The binder covers a surface of dynein light chain from Vitrella brassicaformis made up of an extended loop near the N-terminus, the strand that follows it, and neighbouring pieces of helix and sheet. The binder is an 89-residue miniprotein.

Target sequence: MSDIDEEETEKKVLLPPMSIRYCDLPAELLHQAQVYAHEAMEAHKLEKDIATAIKKRCDEDLAFNTGGKGAWQCIVGKSFGMSITYDAKWIAFFDVIPAEKTVLLFRSQR

Starting binder: GLIERTIYREAVDEDGRRYRQRASFAVESEEDAEEVEEALEEYLEDLIRAARRLGVGEERDFNFNWVNGDDYPEPIIRITRLDEDEEEQ

In silico complex, binder last:
């Protein structure tokens, strides 16, 4: 019983290098968003499918949805800028470097 | 305890621009340190490509987080654009 493989299941998996352009999320949520982005990019090739997968996981995650009603929105593209009038709460804007993709993730109020 | 390490590498891009990579991290074992160092080497070209717009002397930081690594300091990777004249040393 002491030779269970649980130690291997606890090992860290390195995320690819990323660059944070802007973040207005608690640190724990930013980290989780980066995990979701990496996993979505591993599972999907089309940017719209990547964005849908990230949004879906954020919508399903209780930690992302505490304190209010809202829906997460996600844009994935290659090398884009953004300029928005900021009324949304909780936003992350970051690059996943090896994928050469930028993620904009924010929670909108209705 | 944690093994703390700072790694330096220099690189040249396709246009002859020179860069220095500085990475600082902490891990629990020598095996983990080797894994991080291998990943840093694997991603070096991607990082340089992302940093290609830096002017001489400018720097850009990247993060390199563990997926389940809440318990460790976040690795900081810094790419610096070097002056070509400095290599004369």
């Amino acid at each position: 019983m002491s030779d269970i493989d649980e130690e291997e299941t606890e090992k860290k998996v390195l995320l690819p290098p990323m660059s944070i352009r802007y973040c207005d999320l608690p640190a724990e949520l930013l980290h989780q968003a980066q995990v979701y982005a990496h996993e979505a990019m591993e599972a999907h090739k089309l940017e719209k499918d990547i964005a849908t997968a990230i949004k879906k996981r954020c919508d399903e995650d209780l930690a992302f949805n505490t304190g209010g009603k809202g829906a997460w929105q996600c844009i994935v593209g290659k090398s884009f800028g953004m300029s928005i009038t900021y009324d949304a709460k909780w936003i992350a804007f970051f690059d996943v470097i090896p994928a050469e993709k930028t993620v904009l993730l924010f929670r909108s109020q209705r | 305890g944690l093994i703390e390490r700072t790694i330096y590498r220099e690189a040249v891009d396709e246009d002859g621009r020179r860069y220095r990579q500085r990475a600082s991290f902490a891990v629990e074992s020598e095996e983990d340190a080797e894994e991080v160092e291998e990943a840093l080497e694997e991603y070096l070209e991607d990082l340089i490509r992302a940093a290609r717009r830096l002017g001489v002397g400018e720097e850009r930081d990247f993060n390199f987080n563990w997926v389940n690594g809440d318990d460790y300091p976040e690795p900081i990777i810094r790419i610096t654009r070097l002056d070509e004249d400095e290599e004369e040393q």

The target's loop runs from K11 to P17. The binder's third strand and the loop after it lie alongside, making backbone hydrogen bonds to target V13, L15 and M18, while the binder's first helix reaches target I97, P98 and E100. Every structure and binding effect here is computed, and none has been measured.

Each design makes replacements in the running best, initially the starting binder, and is compared with it. Residues belong to the binder unless marked as the target's.

## Design 1

Q: Suppose someone swaps in L47K+F62I. Is that a predicted upgrade for binding?

A: No, a large downgrade. L47, in the first helix, rests on target P17, and F62, in the third strand, covers target M18, S19 and I97. The variant has no reliable placement. Adding charge and removing a ring may both harm this largely nonpolar patch.

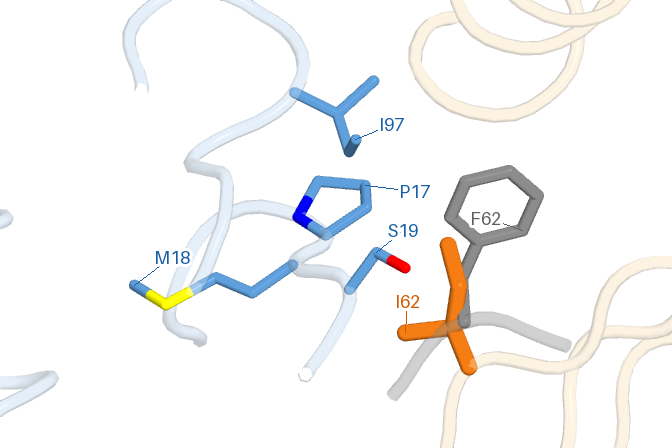
F62I overlaid on the earlier pose near target P17, M18, S19 and I97, with the old side chain gray, the new one orange and target residues blue. In every panel, a dashed line is a polar contact in that particular model; a bond that most other predictions lack is treated as absent in the text.

## Design 2

Q: Is F64G+N65F expected to improve on the running best?

A: No, it is a steep downgrade. F64 lies against target L14, P16 and P17. N65, just past the strand, bonds to target L15 and Q34 and touches target H31. No dependable complex emerges, perhaps because glycine loosens the strand or phenylalanine crowds its neighbours.

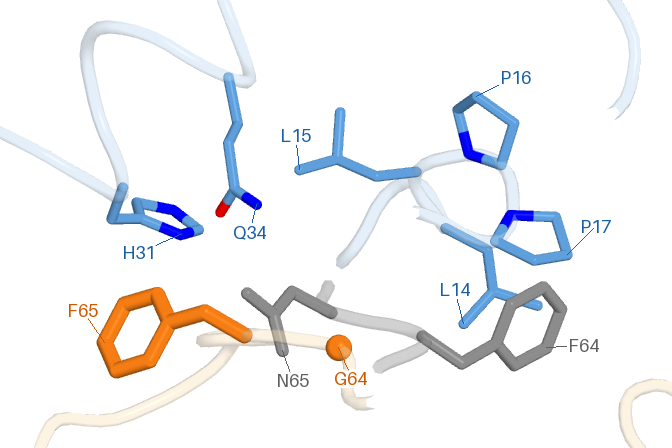
F64G+N65F overlaid on the earlier pose near target L14 to P17, H31 and Q34.

## Design 3

Q: What is the predicted binding consequence of L47M+P75V?

A: Enhanced binding. M47 keeps leucine's contact with target P17. In the fourth strand, P75 has no steady contact, whereas V75 grazes target L14. Valine generally suits a strand better than proline, which may help, though neither replacement is tested alone. This becomes the running best.

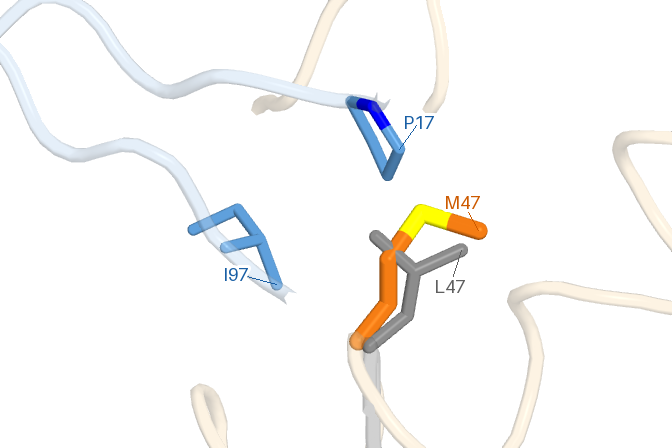
L47M beside target P17 and I97.

## Design 4

Q: Suppose N63S+N68D goes in. Is binding predicted to improve?

A: Yes, an upgrade. S63 keeps the backbone hydrogen bond to target M18, which needs no particular side chain. In the loop, N68 bonds to the backbone of target K11, while D68 only brushes target H31. These contacts leave the gain unexplained. Both replacements carry forward.

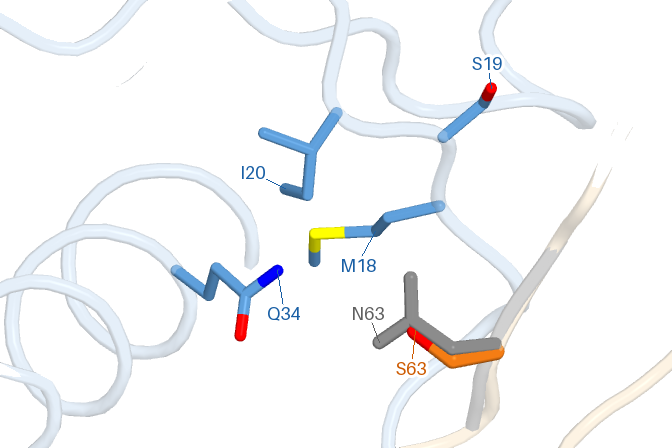
N63S beside target M18, S19, I20 and Q34.

## Design 5

Q: Is F64S+N65P a predicted upgrade over the running best?

A: No, it is a large downgrade, with no trustworthy pose. It removes both the ring lying on target L14, P16 and P17 and the amide that bonds to target Q34. This pair alone cannot show which loss matters.

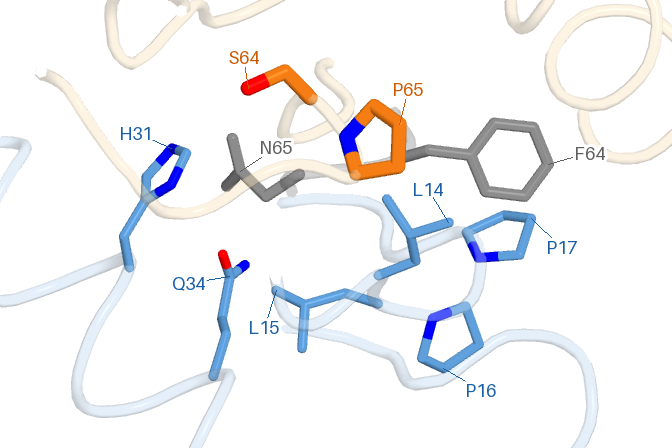
F64S+N65P beside target L14 to P17, H31 and Q34.

## Design 6

Q: How does E45P+N65P affect computed binding?

A: Binding is sharply reduced. P65 keeps the backbone bond to target L15 and touches target L15, M18 and Q34, but loses the hydrogen bond to Q34 and the contact with target H31. E35 gains a salt bridge to target K11. Position 45 makes no steady contact either way, although proline there may disrupt the first helix.

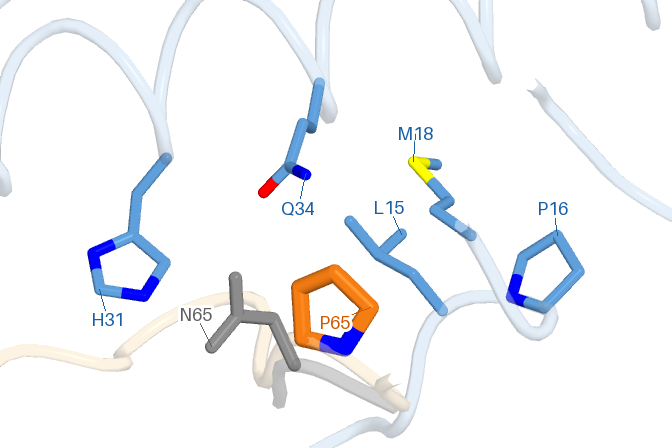
N65P beside target L15, P16, M18, H31 and Q34.

## Design 7

Q: Suppose someone tries D46Y+F64S. Do the predictions favor it?

A: Yes, an upgrade. In the first helix, D46 touches only target P98, while Y46 spans target I97 and P98, a nonpolar surface that plausibly suits a ring. S64 gives up target P16 and P17, keeps target L14, and hydrogen-bonds to the backbone of target L15.

Elsewhere, E35 gains a salt bridge to target K11, and N65 loses its bond to target Q34. The credit cannot be divided, but F64S, also present in design 5, is evidently acceptable in this company. This is the new running best.

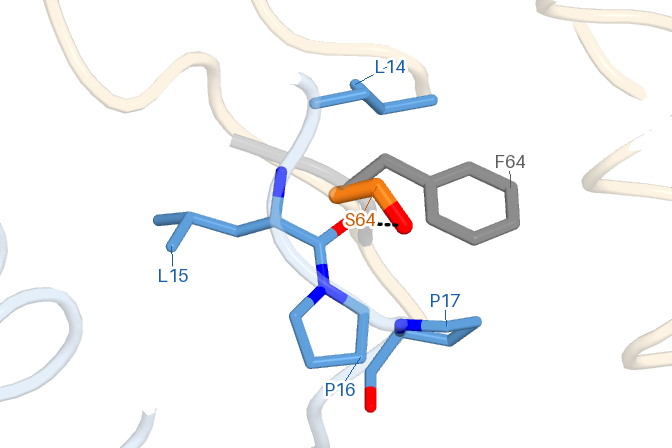
F64S beside target L14, L15, P16 and P17.

## Design 8

Q: Is R60I+N65P predicted to beat the running best?

A: No, it is a sideways move. In the third strand, R60 hydrogen-bonds to target S19 and forms a salt bridge with target D95; I60 does neither. P65 retains the backbone bond to target L15 and rests against target L15 and H31, perhaps offsetting the loss. Design 7 remains the running best.

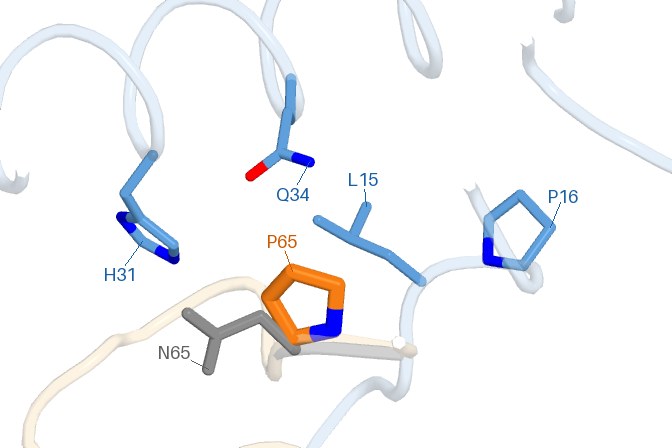
N65P beside target L15, P16, H31 and Q34.

## Design 9

Q: What does V36I+N65P do to predicted binding?

A: It greatly reduces it. V36, in the first helix, just reaches target L14, and N65 meets target L15 and H31. The variant cannot be placed with confidence. Since design 8 tolerates P65, the larger isoleucine may contribute by crowding the helix.

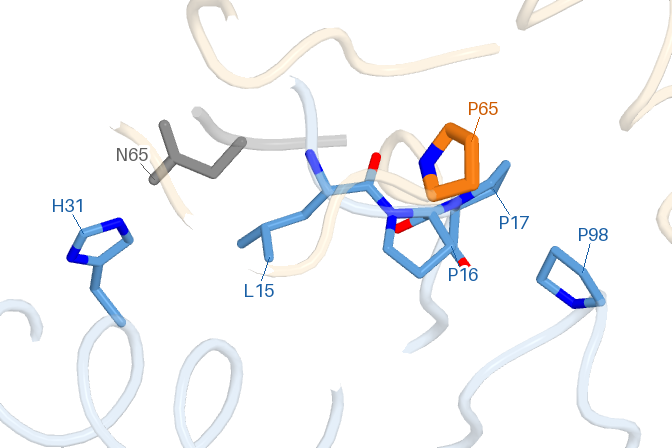
N65P overlaid on the earlier pose near target L15, P16, P17, H31 and P98.

## Design 10

Q: Suppose S24E+N65P is swapped in. Is an upgrade expected?

A: No, a large downgrade. S24, in the second strand, has no steady target contact, and the model finds no convincing pose. A new charge might disturb the binder's own sheet, but its effect cannot be separated from that of proline beside target L15.

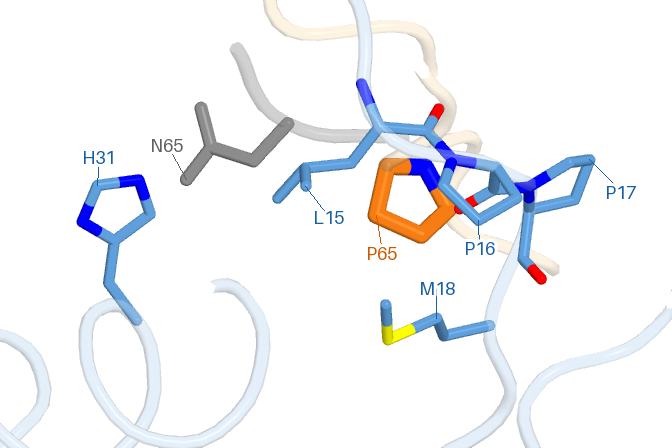
N65P overlaid on the earlier pose near target L15 to M18 and H31.

## Design 11

Q: Is R53D+N65P a computed improvement on the running best?

A: No, it is a severe downgrade, and the binder's placement becomes uncertain. R53D reverses a charge in a loop with no steady hold on the target, so contacts offer no explanation for that half of the pair.

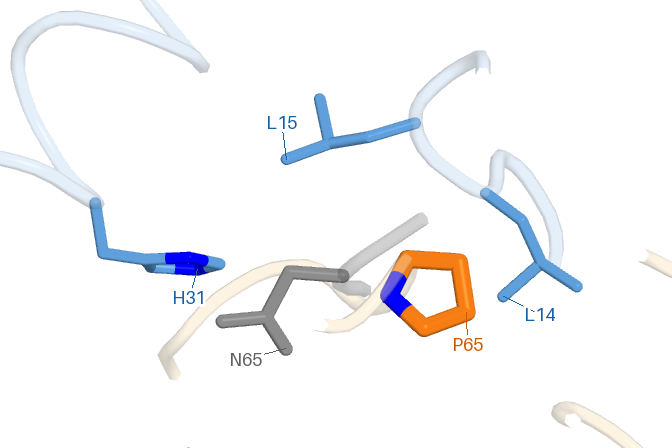
N65P beside target L14, L15 and H31.

## Design 12

Q: What binding change is predicted for N65P+I76F?

A: Much weaker binding, without a credible pose. I76, in the fourth strand, makes no steady target contact, so a ring there might act through the fold. The recurring losses with P65 also suggest that it is risky, though design 8 shows it can be accommodated.

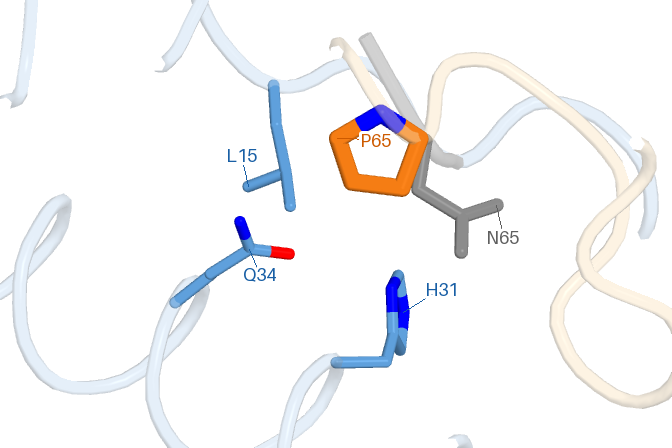
N65P beside target L15, H31 and Q34.

## Design 13

Q: Suppose someone introduces M47E+F62H. Is binding expected to improve?

A: No, a large downgrade. M47 sits against target P17, and F62 against target S19 and I97. Both become more polar, and no reliable complex results. Together with design 1, this suggests that the patch prefers nonpolar partners, although both designs change both positions.

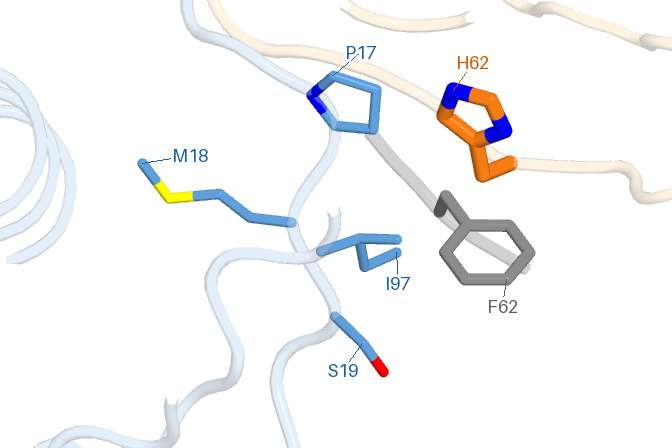
F62H beside target P17, M18, S19 and I97.

## Design 14

Q: Is R60V+F62H a predicted step up from the running best?

A: No, it is a long step down. The binder shifts: V60 loses arginine's bonds to target S19 and D95, and H62 leaves target S19 and I97 for target P17. L40 and Y43 pick up target L14, but Y43 loses target P98, Y46 loses target I97, and E35 loses target K11. The two original side chains may jointly anchor this end.

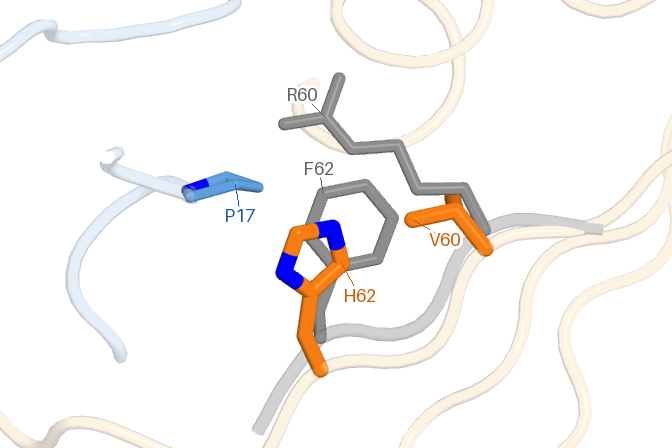
R60V+F62H near target P17, with the old binder overlaid on the new pose.

## Design 15

Q: What is the expected effect of F62W+V75F on binding?

A: A large reduction, with no settled pose. F62 already meets target S19 and I97, and V75 now rests on target L14. Both replacements remain hydrophobic but add bulk, so lack of room is a plausible cause.

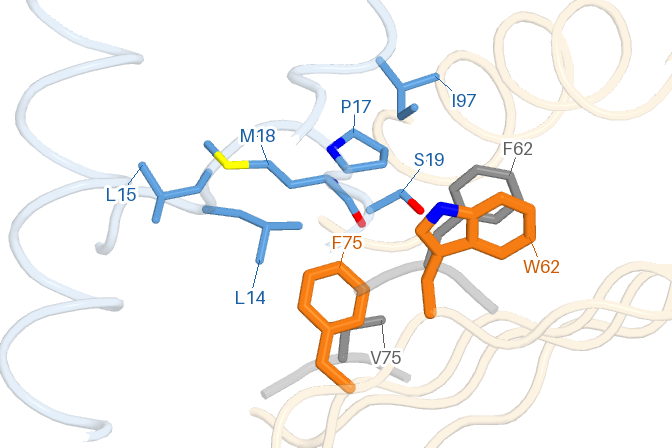
F62W+V75F overlaid on the earlier pose near target L14, L15, P17, M18, S19 and I97.

## Design 16

Q: Suppose D32E+R60I goes in. Is that a predicted upgrade?

A: No, a large downgrade. In the first helix, E32 loses aspartate's faint contact with target K12. I60 merely skims target S19 and cannot pair with target D95. V67 gains target V35, but E35, S64 and D71 lose target K11, L14 and K12 respectively. R60I also appears in design 8, so its cost seems to depend on the accompanying replacement.

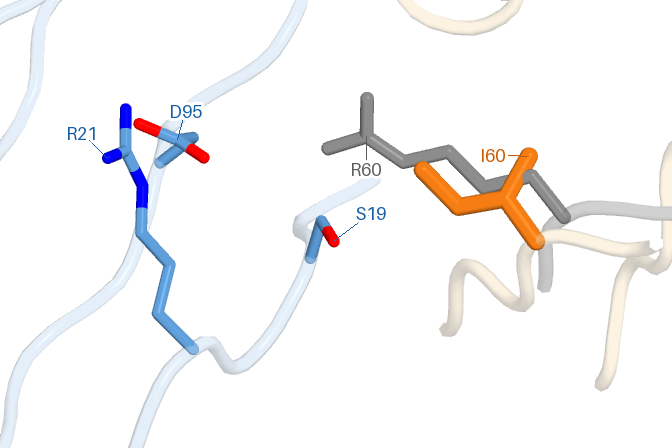
R60I beside target S19, R21 and D95.

## Design 17

Q: Is E35D+V67L expected to outdo the running best?

A: No, it is a steep downgrade. E35 forms a salt bridge with target K11. V67, in the loop, pairs backbones with target V13 and nestles against target V13 and L15. The variant has no dependable placement; aspartate may be too short, or leucine the wrong shape.

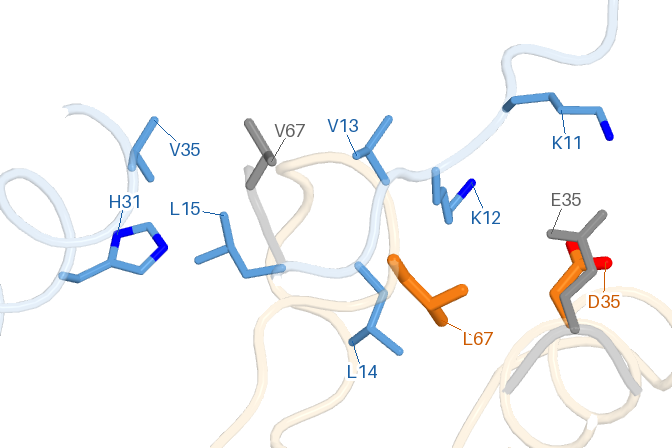
E35D+V67L overlaid on the earlier pose near target K11 to L15, H31 and V35.

## Design 18

Q: How is Y43W+S64G predicted to change binding?

A: It greatly weakens it, leaving the pose unresolved. Y43, in the first helix, touches target P17 and P98, where tryptophan may be too large. Glycine removes the side chain that meets target L14 and L15 and, as in design 2, may loosen the strand.

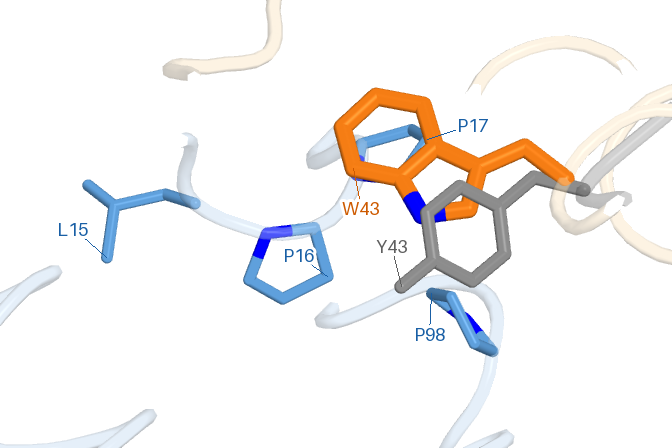
Y43W overlaid on the earlier pose near target L15, P16, P17 and P98.

## Design 19

Q: Suppose someone swaps in V36L+R60Q. Is better binding predicted?

A: No, a large downgrade, with no convincing complex. Glutamine can hydrogen-bond but lacks the charge that pairs R60 with target D95. Leucine enlarges position 36 near target L14 and, like isoleucine in design 9, may crowd it.

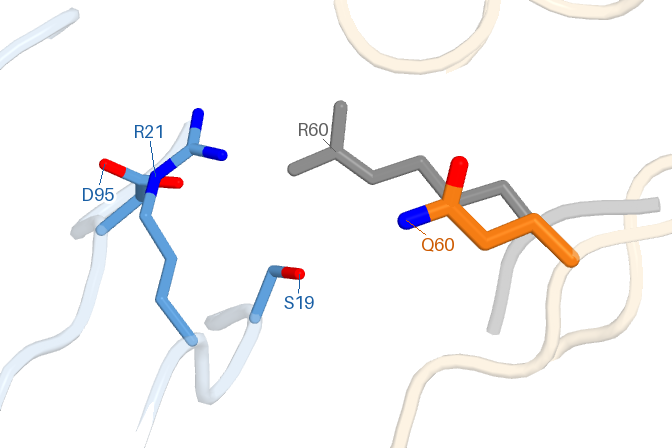
V36L+R60Q's replacement at position 60 overlaid on the earlier pose near target S19, R21 and D95.

## What this target wants

The best overall is design 7, which carries D46Y+L47M+N63S+F64S+N68D+P75V. It is predicted to bind far better than the starting binder, and its modelled interface is confident.

Final binder: GLIERTIYREAVDEDGRRYRQRASFAVESEEDAEEVEEALEEYLEYMIRAARRLGVGEERDFSSNWVDGDDYPEVIIRITRLDEDEEEQ

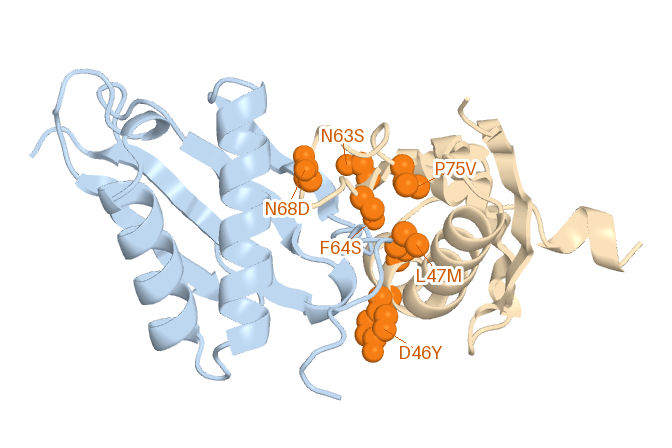
The final complex, with the target pale blue, the binder pale orange and side chains that differ from the start as orange spheres.

The predictions favor a binder that follows the target's extended loop, with backbone hydrogen bonds from positions 63, 65 and 67 to target M18, L15 and V13. Serine serves at 63 and 64, asparagine is the safer choice at 65, and valine fits at 67.

They also favor nonpolar cover for the target's exposed hydrophobic residues: Y43, M47 and I77 on target P17; Y43 and Y46 on target P98; Y46, A50 and F62 on target I97; and W66 and V75 on target L14. Charged side chains border these patches, with E35, R49 and R60 pairing with target K11, E100 and D95 respectively.

The predictions disfavor charge at 47, replacing F62, glycine at 64, proline in the first helix, and extra bulk at 36, 43, 67 or 75. Proline at 65 and the loss of R60 break even only when P65 and I60 come together, and otherwise accompany large predicted losses. Because every design changes two residues, these preferences are inferences from pairs.